The nanobody covers a patch of an alphaproteobacterial DUF2147 domain-containing protein made up of several strands, a short helix and neighbouring loops, including a stretch near the C-terminus. All the structures and binding outcomes here come from computation, and none has been measured.

Target sequence: MKCLGVLAAALMCLNAAWAAPAVSEPTATGLWEQVDDKTGQPESWFSIAEKDGVYTGTVVKMFQKPGDPPPESWRCTKCEGTEKNAPVLGLALIKGMKRNGLKYEDGTIMDPRNGNVWRALMQLSPDGKELEVRGYLRFEFAGRSQMWKRLPDTAMDPPKPAPPTKGQKK

Starting nanobody: DVQLQASGGGSVQAGGSLRLSCVASQNISRFLLVGWYRQVPGSQRERVALILGALILYAGSVEGRFTISRDNAKNSIYLQMNNLKPEDSAVYYCRAAGLHDYWGQGTQVTVSS

This is the structural model for those sequences.
């Protein structure tokens, strides 16, 4: 019972098949959708970026509800310091997050409606598609969580043009 | 109203480099989003590179070869394109967006094999 030649060839093929490109662990970097946890409707979009090991989340889109003024008019009137009366659009609401694998900790999240600052914890799903974002005062279990969904990198591209209609040339 | 003037396109052999520039008529630091898009005739514009706050996004086909930057003091957006390939041939348009979307007029890049 001697299958030595087949085993050698199979070992070489297995090594080649296993030499797929390296896949790095996902990070929270990218575009994210926050939904209103009561209505399930989109509330805002965030960009999360890393610099020198620190993750920052910036509001890049906000969804207008019926009766609201346009989102670009929204200002953080309750913020302090350099953020007082800053436009909410473009404001860094998540600050100081440090990555430990799929966990992000030691940072803060700010609510621009009232200026309150909460300690923050984020947990990235292993496939990188979902981000649990939790704000709390003293104890993690007493805080509130939202589940954010990753957006495609193209989410901020302009909408594609509508097809021409046959009557538009009149 | 903001005017964007794109330049730096041209013809180059495969493997070559080009640097695109886009100069704004007004203070560009107020735009959350700046970027470069490209278009081949008969196709829609596609994102090449985008700066969105601190986040930088590249199309997968150009990552590692192209670098976007902005210089707010010069009201300029740049695209450094290295190791160019024939499939990079297109008209390149700069974009700056905030309340409104502003686009440059385009600059042609042609990469010959």
């Amino acid at each position: 019972m001697k299958c030595l030649g087949v085993l050698a060839a199979a070992l070489m093929c297995l090594n080649a098949a296993w030499a797929a490109p390296a896949v790095s662990e996902p990070t929270a970097t990218g575009l994210w959708e926050q939904v209103d946890d009561k209505t399930g409707q989109p509330e805002s979009w965030f960009s999360i970026a890393e610099k020198d090991g620190v993750y920052t989340g910036t509001v890049v889109k906000m969804f207008q509800k019926p009766g609201d003024p346009p989102p670009e008019s929204w200002r953080c009137t309750k913020c302090e310091g350099t953020e007082k009366n800053a436009p909410v659009l473009g404001l860094a609401l998540i600050k100081g997050m440090k990555r430990n694998g799929l966990k992000y900790e030691d940072g803060t999240i700010m609510d621009p409606r009232n200026g309150n600052v909460w300690r923050a914890l984020m947990q990235l799903s292993p496939d990188g598609k979902e981000l649990e974002v939790r704000g709390y005062l003293r104890f993690e279990f007493a805080g509130r969580s939202q589940m954010w969904k990753r957006l495609p990198d193209t989410a901020m591209d302009p909408p594609k043009p509508a097809p021409p209609t046959k009557g538009q040339k009149k | 109203d903001v005017q964007l003037q794109a330049s730096g396109g041209g013809s180059v052999q495969a493997g070559g480099s080009l640097r695109l520039s886009c100069v704004a008529s007004q203070n560009i630091s107020r735009f959350l989003l700046v970027g470069w898009y490209r278009q081949v005739p008969g196709s829609q514009r596609e994102r090449v590179a985008l700066i969105l706050g601190a986040l930088i996004l590249y199309a997968g086909s150009v990552e590692g070869r192209f670098t976007i930057s902005r210089d707010n003091a010069k009201n300029s957006i740049y695209l450094q394109m290295n190791n160019l390939k024939p499939e990079d041939s297109a008209v390149y348009y700069c974009r700056a967006a905030g309340l409104h979307d502003y686009w440059g007029q385009g600059t042609q890049v042609t990469v010959s094999s």

In the starting model, the binder's CDR2 leucines L52 and L55 lie across the target's strands around L31 and S47, with binder L57 alongside. CDR1 places L32 against target V60 and L33 against target M156, while L99 in CDR3 meets target E72 in the helix. Binder R95 and framework residues Y37, Q44, R47 and W103 line the target's loop from D153 to K160.

Each candidate makes one replacement in the template, meaning the best nanobody so far.

## Candidate 1: R95A

R95A, in CDR3, is predicted to weaken binding. The arginine hydrogen-bonds to the backbone of target M156 and rests against target P158, whereas alanine loses the bond and only grazes the proline. The nanobody shifts and picks up other contacts, including a hydrogen bond from its R47 to the backbone of target D153, but these apparently do not compensate. The template keeps R95.

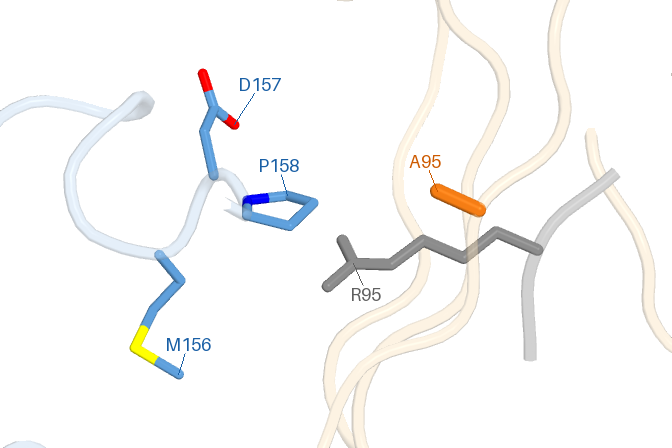
R95A beside target M156, D157 and P158, with the old side chain in gray, the new one in orange and target residues in blue. These views use one predicted model apiece and draw its polar contacts as dashes; some don't hold up in repeat predictions, and the text doesn't count them.

## Candidate 2: R95M

With R95M, computed binding goes down sharply, and the complex cannot be modelled reliably. Methionine is long and flexible, but it has no charge and its side chain cannot donate a hydrogen bond to target M156. Reach alone seems insufficient here.

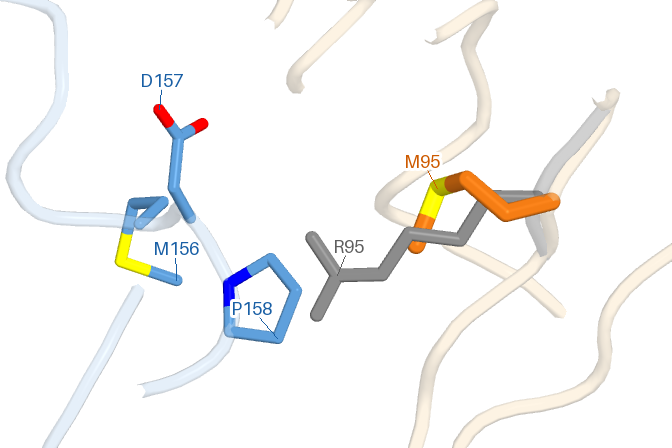
R95M overlaid on the template's pose, near target M156, D157 and P158.

## Candidate 3: H100R

H100R, also in CDR3, gives a predicted gain and joins the template. Neither histidine nor arginine makes a consistent contact with the target, and binder Y37 loses its packing against target D157, so the contacts do not explain the improvement. An effect on loop shape or overall charge is possible, but that is conjecture.

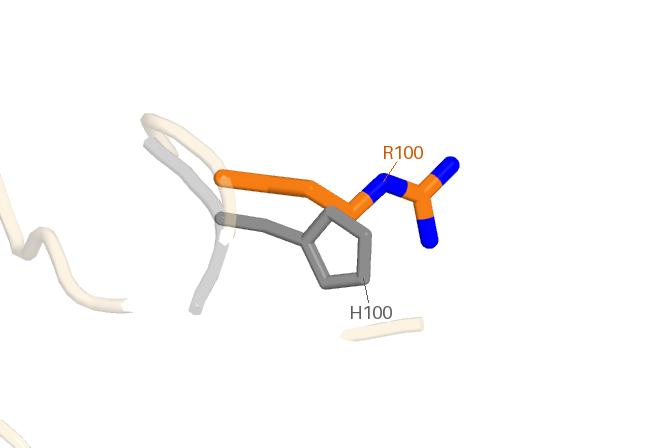
H100R, with no target residue near enough to be drawn.

## Candidate 4: L57I

Computed binding stays about level with L57I in CDR2. Both leucine and isoleucine lean against target D153, which suggests that this contact is insensitive to where the side chain branches. L57 stays in the template.

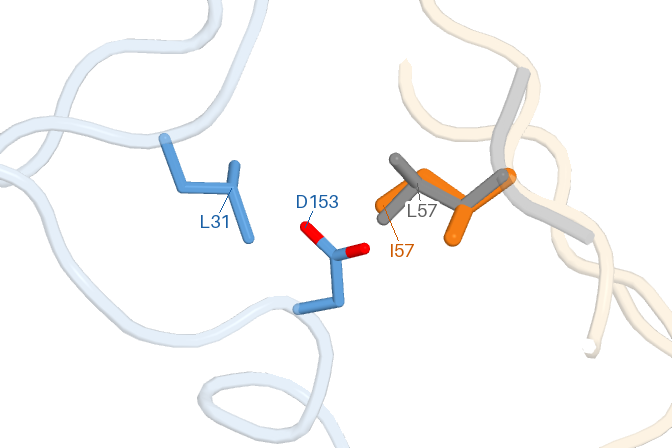
L57I with target L31 and D153.

## Candidate 5: L55I

L55I, nearby in CDR2, brings a large predicted loss. Leucine fits against target G30, L31, S47 and A49, all in strands, while the isoleucine variant has no dependable placement on the target. The two side chains match in size and are similarly hydrophobic, so shape is the likely cause: a branch next to the backbone may keep isoleucine from settling onto this surface.

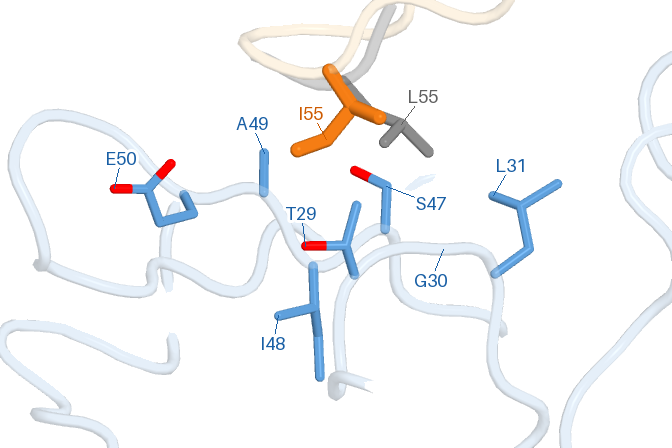
L55I superimposed on the template's pose, with target residues including G30, L31, S47 and A49.

## Candidate 6: L32R

The CDR1 replacement L32R is predicted to weaken binding greatly. In the template, the leucine sits against target V60 and L89, and with arginine the binding orientation becomes uncertain. A long, charged side chain is probably a poor match for these nonpolar neighbours, which offer little in exchange for the water it would have to shed.

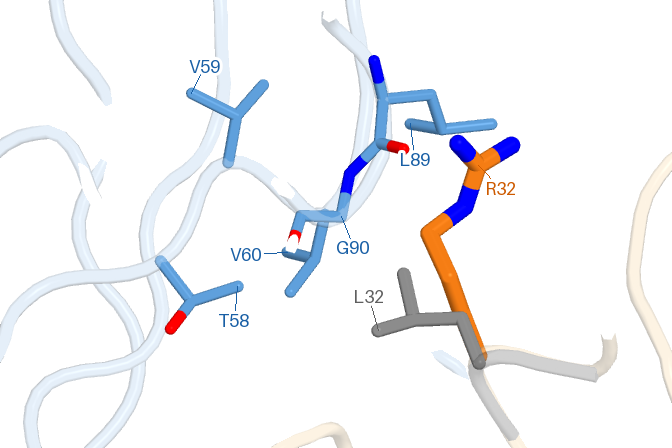
L32R laid onto the template's pose, around target V60, L89 and G90.

## Candidate 7: R95Q

R95Q sends computed binding far down, leaving no trustworthy model of the complex. Glutamine can donate hydrogen bonds, but it is neutral and shorter than arginine. It may be unable to reach the backbone of target M156 while also lying along target P158.

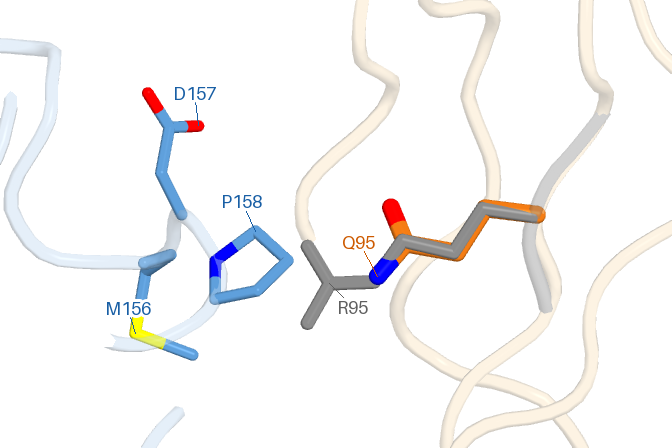
R95Q placed in the template's pose, next to target M156, D157 and P158.

## Candidate 8: L33S

A large predicted loss follows L33S in CDR1. The leucine contacts target M156 in the C-terminal loop, and the serine variant cannot be positioned with confidence. Being small and polar, serine presumably takes away hydrophobic cover that helps hold the methionine against the nanobody.

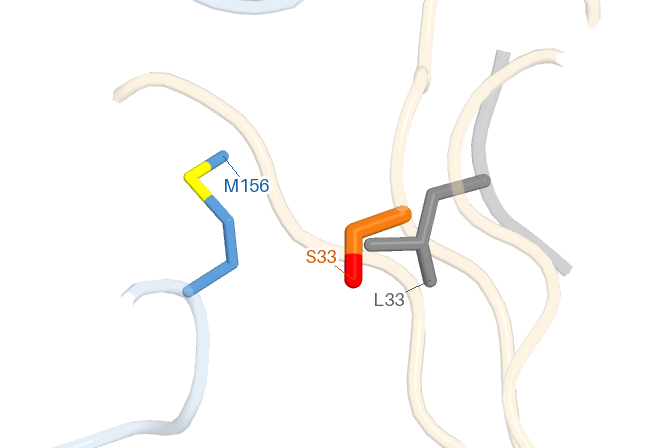
L33S and target M156.

## Candidate 9: L99F

Computed binding goes up with L99F in CDR3. Leucine reaches only target E72, while phenylalanine keeps that contact and extends to target M62, P71 and L89. The broader ring appears to fill a largely nonpolar space between the helix and a neighbouring loop. The template now carries H100R+L99F.

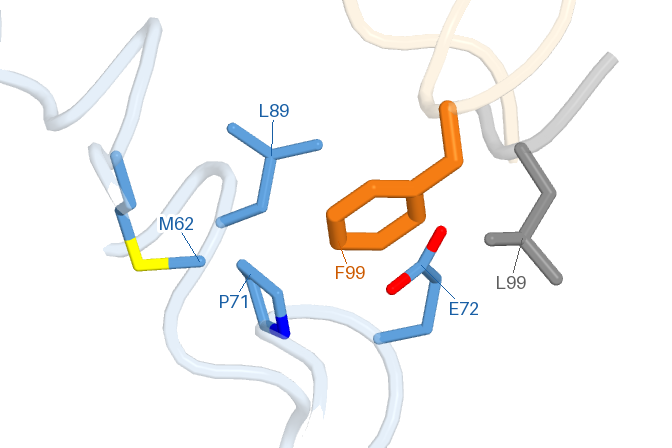
L99F among target M62, P71, E72 and L89.

## Candidate 10: R95Y

R95Y is predicted to weaken binding severely. Tyrosine still lies against target P158, but the hydrogen bond to the backbone of target M156 is gone, and binder F99 loses touch with target M62. Covering the proline therefore seems to be only part of what arginine supplies.

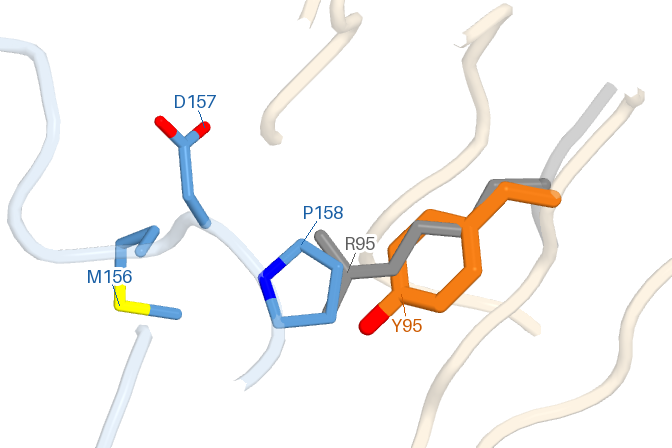
R95Y alongside target M156, D157 and P158.

## Candidate 11: L52F

With L52F in CDR2, computed binding goes down steeply. The leucine nestles among target L31, S47, V60 and M156, where the strands meet the C-terminal loop. No reliable pose emerges for the variant, so crowding is only an inference, but a rigid ring may well be too bulky for a space that leucine already fills.

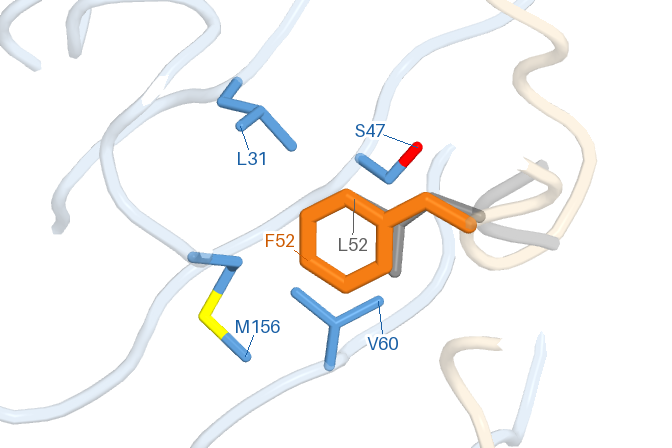
L52F overlaid on the template's pose, among target L31, S47, V60 and M156.

## Candidate 12: L32V

L32V is predicted to strengthen binding. Valine preserves the leucine's contacts with target V60 and L89 and adds target G90, which the template does not reach. A compact hydrophobic side chain may let CDR1 sit more snugly against this loop. The template becomes H100R+L99F+L32V.

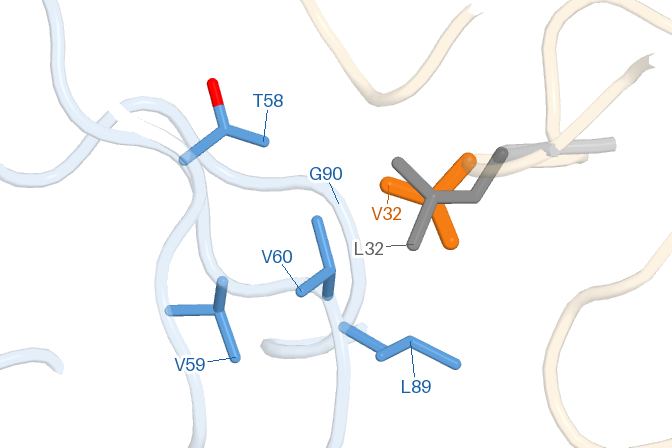
L32V with the target surface around V60, L89 and G90.

## Candidate 13: A54L

A54L in CDR2 leaves computed binding essentially unchanged. Alanine just brushes target A49 and T58, whereas leucine rests on target T56, and binder Q44 gains a contact with target K160. The added contacts bring no clear benefit, perhaps because they are peripheral, and A54 is retained.

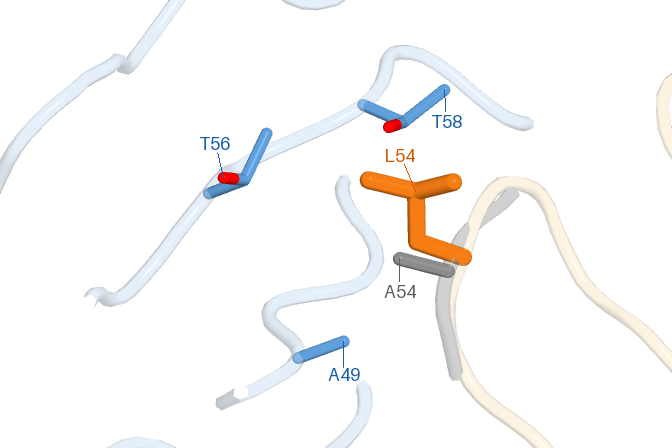
A54L near target A49, T56 and T58.

## Candidate 14: F99Y

F99Y produces neither a clear predicted gain nor a loss. Tyrosine keeps the ring's contacts with target P71, E72 and L89, touches target M62 and hydrogen-bonds to the backbone of P71. The new bond may only repay the cost of taking the hydroxyl out of water. The template keeps F99.

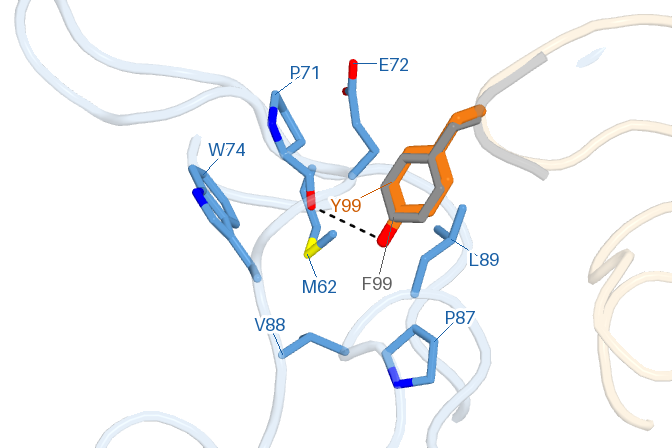
F99Y with target residues including M62, P71, E72 and L89.

## Candidate 15: R95T

For R95T, the predicted loss is large. Threonine makes no hydrogen bond to target M156 and scarcely reaches target P158, and binder R47 also loses its packing against target D157. The hydroxyl probably sits too close to the nanobody's backbone to stand in for the tip of arginine.

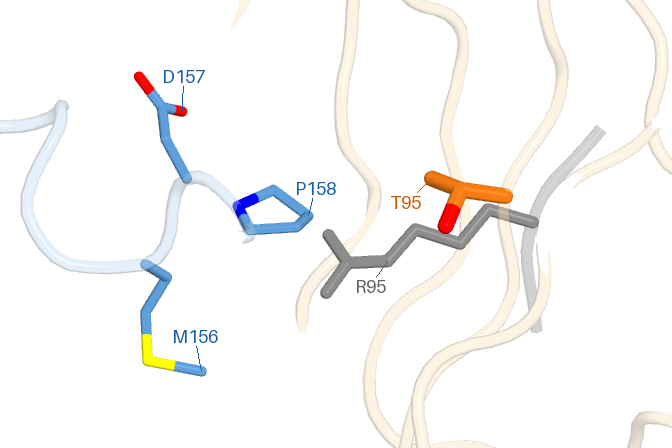
R95T beside target M156, D157 and P158.

## Candidate 16: L57F

Computed binding goes down with L57F. Like leucine, the ring contacts target D153. Elsewhere, binder R47 gains a salt bridge with target D157, while binder V32 loses its contact with target G90. The extra bulk may disturb the fit across the interface, though the contacts alone do not settle the cause. L57 is kept.

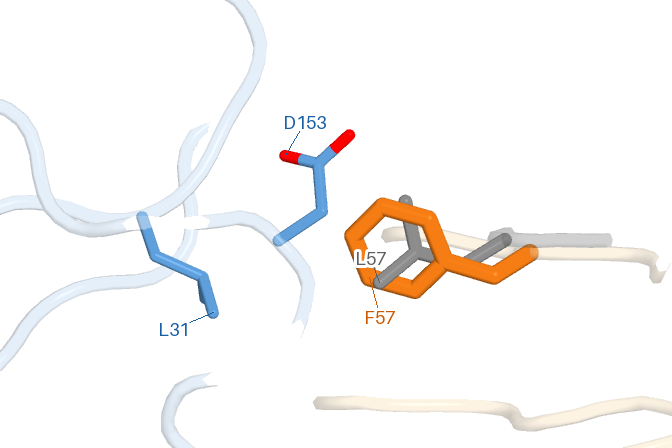
L57F next to target L31 and D153.

## What this target wants from a binder

The best design is L32V+L99F+H100R, which shows a large predicted gain over the start and has a confidently modelled interface.

Final sequence: DVQLQASGGGSVQAGGSLRLSCVASQNISRFVLVGWYRQVPGSQRERVALILGALILYAGSVEGRFTISRDNAKNSIYLQMNNLKPEDSAVYYCRAAGFRDYWGQGTQVTVSS

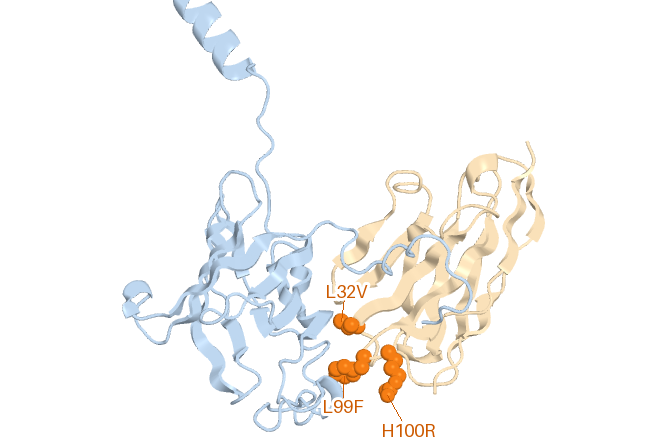
The whole final complex, with the target in pale blue, the binder in pale orange and the side chains that differ from the start as orange spheres.

The predictions favor a closely fitted hydrophobic centre: binder L52 and L55 over the target's strands, L33 against target M156, and a compact valine at binder position 32 against target V60, L89 and G90. Binder position 99 has room for an aromatic ring beside the helix, with phenylalanine and tyrosine about equal. Arginine is favored over histidine at binder position 100, for reasons the contacts leave open.

Along the target's C-terminal loop, the models favor keeping binder R95, which combines reach, positive charge and a hydrogen bond to the target's backbone. Alanine, methionine, glutamine, tyrosine and threonine all fall short there. Binder Y37, Q44, R47 and W103 also contact this loop, though no candidate tests their importance.

The changes to avoid in the binder, going by these predictions, are arginine at 32, a small polar residue at 33, phenylalanine at 52 or 57, and even the shift from leucine to isoleucine at 55. Leucine at 54 and isoleucine at 57 are tolerated, but offer no predicted gain.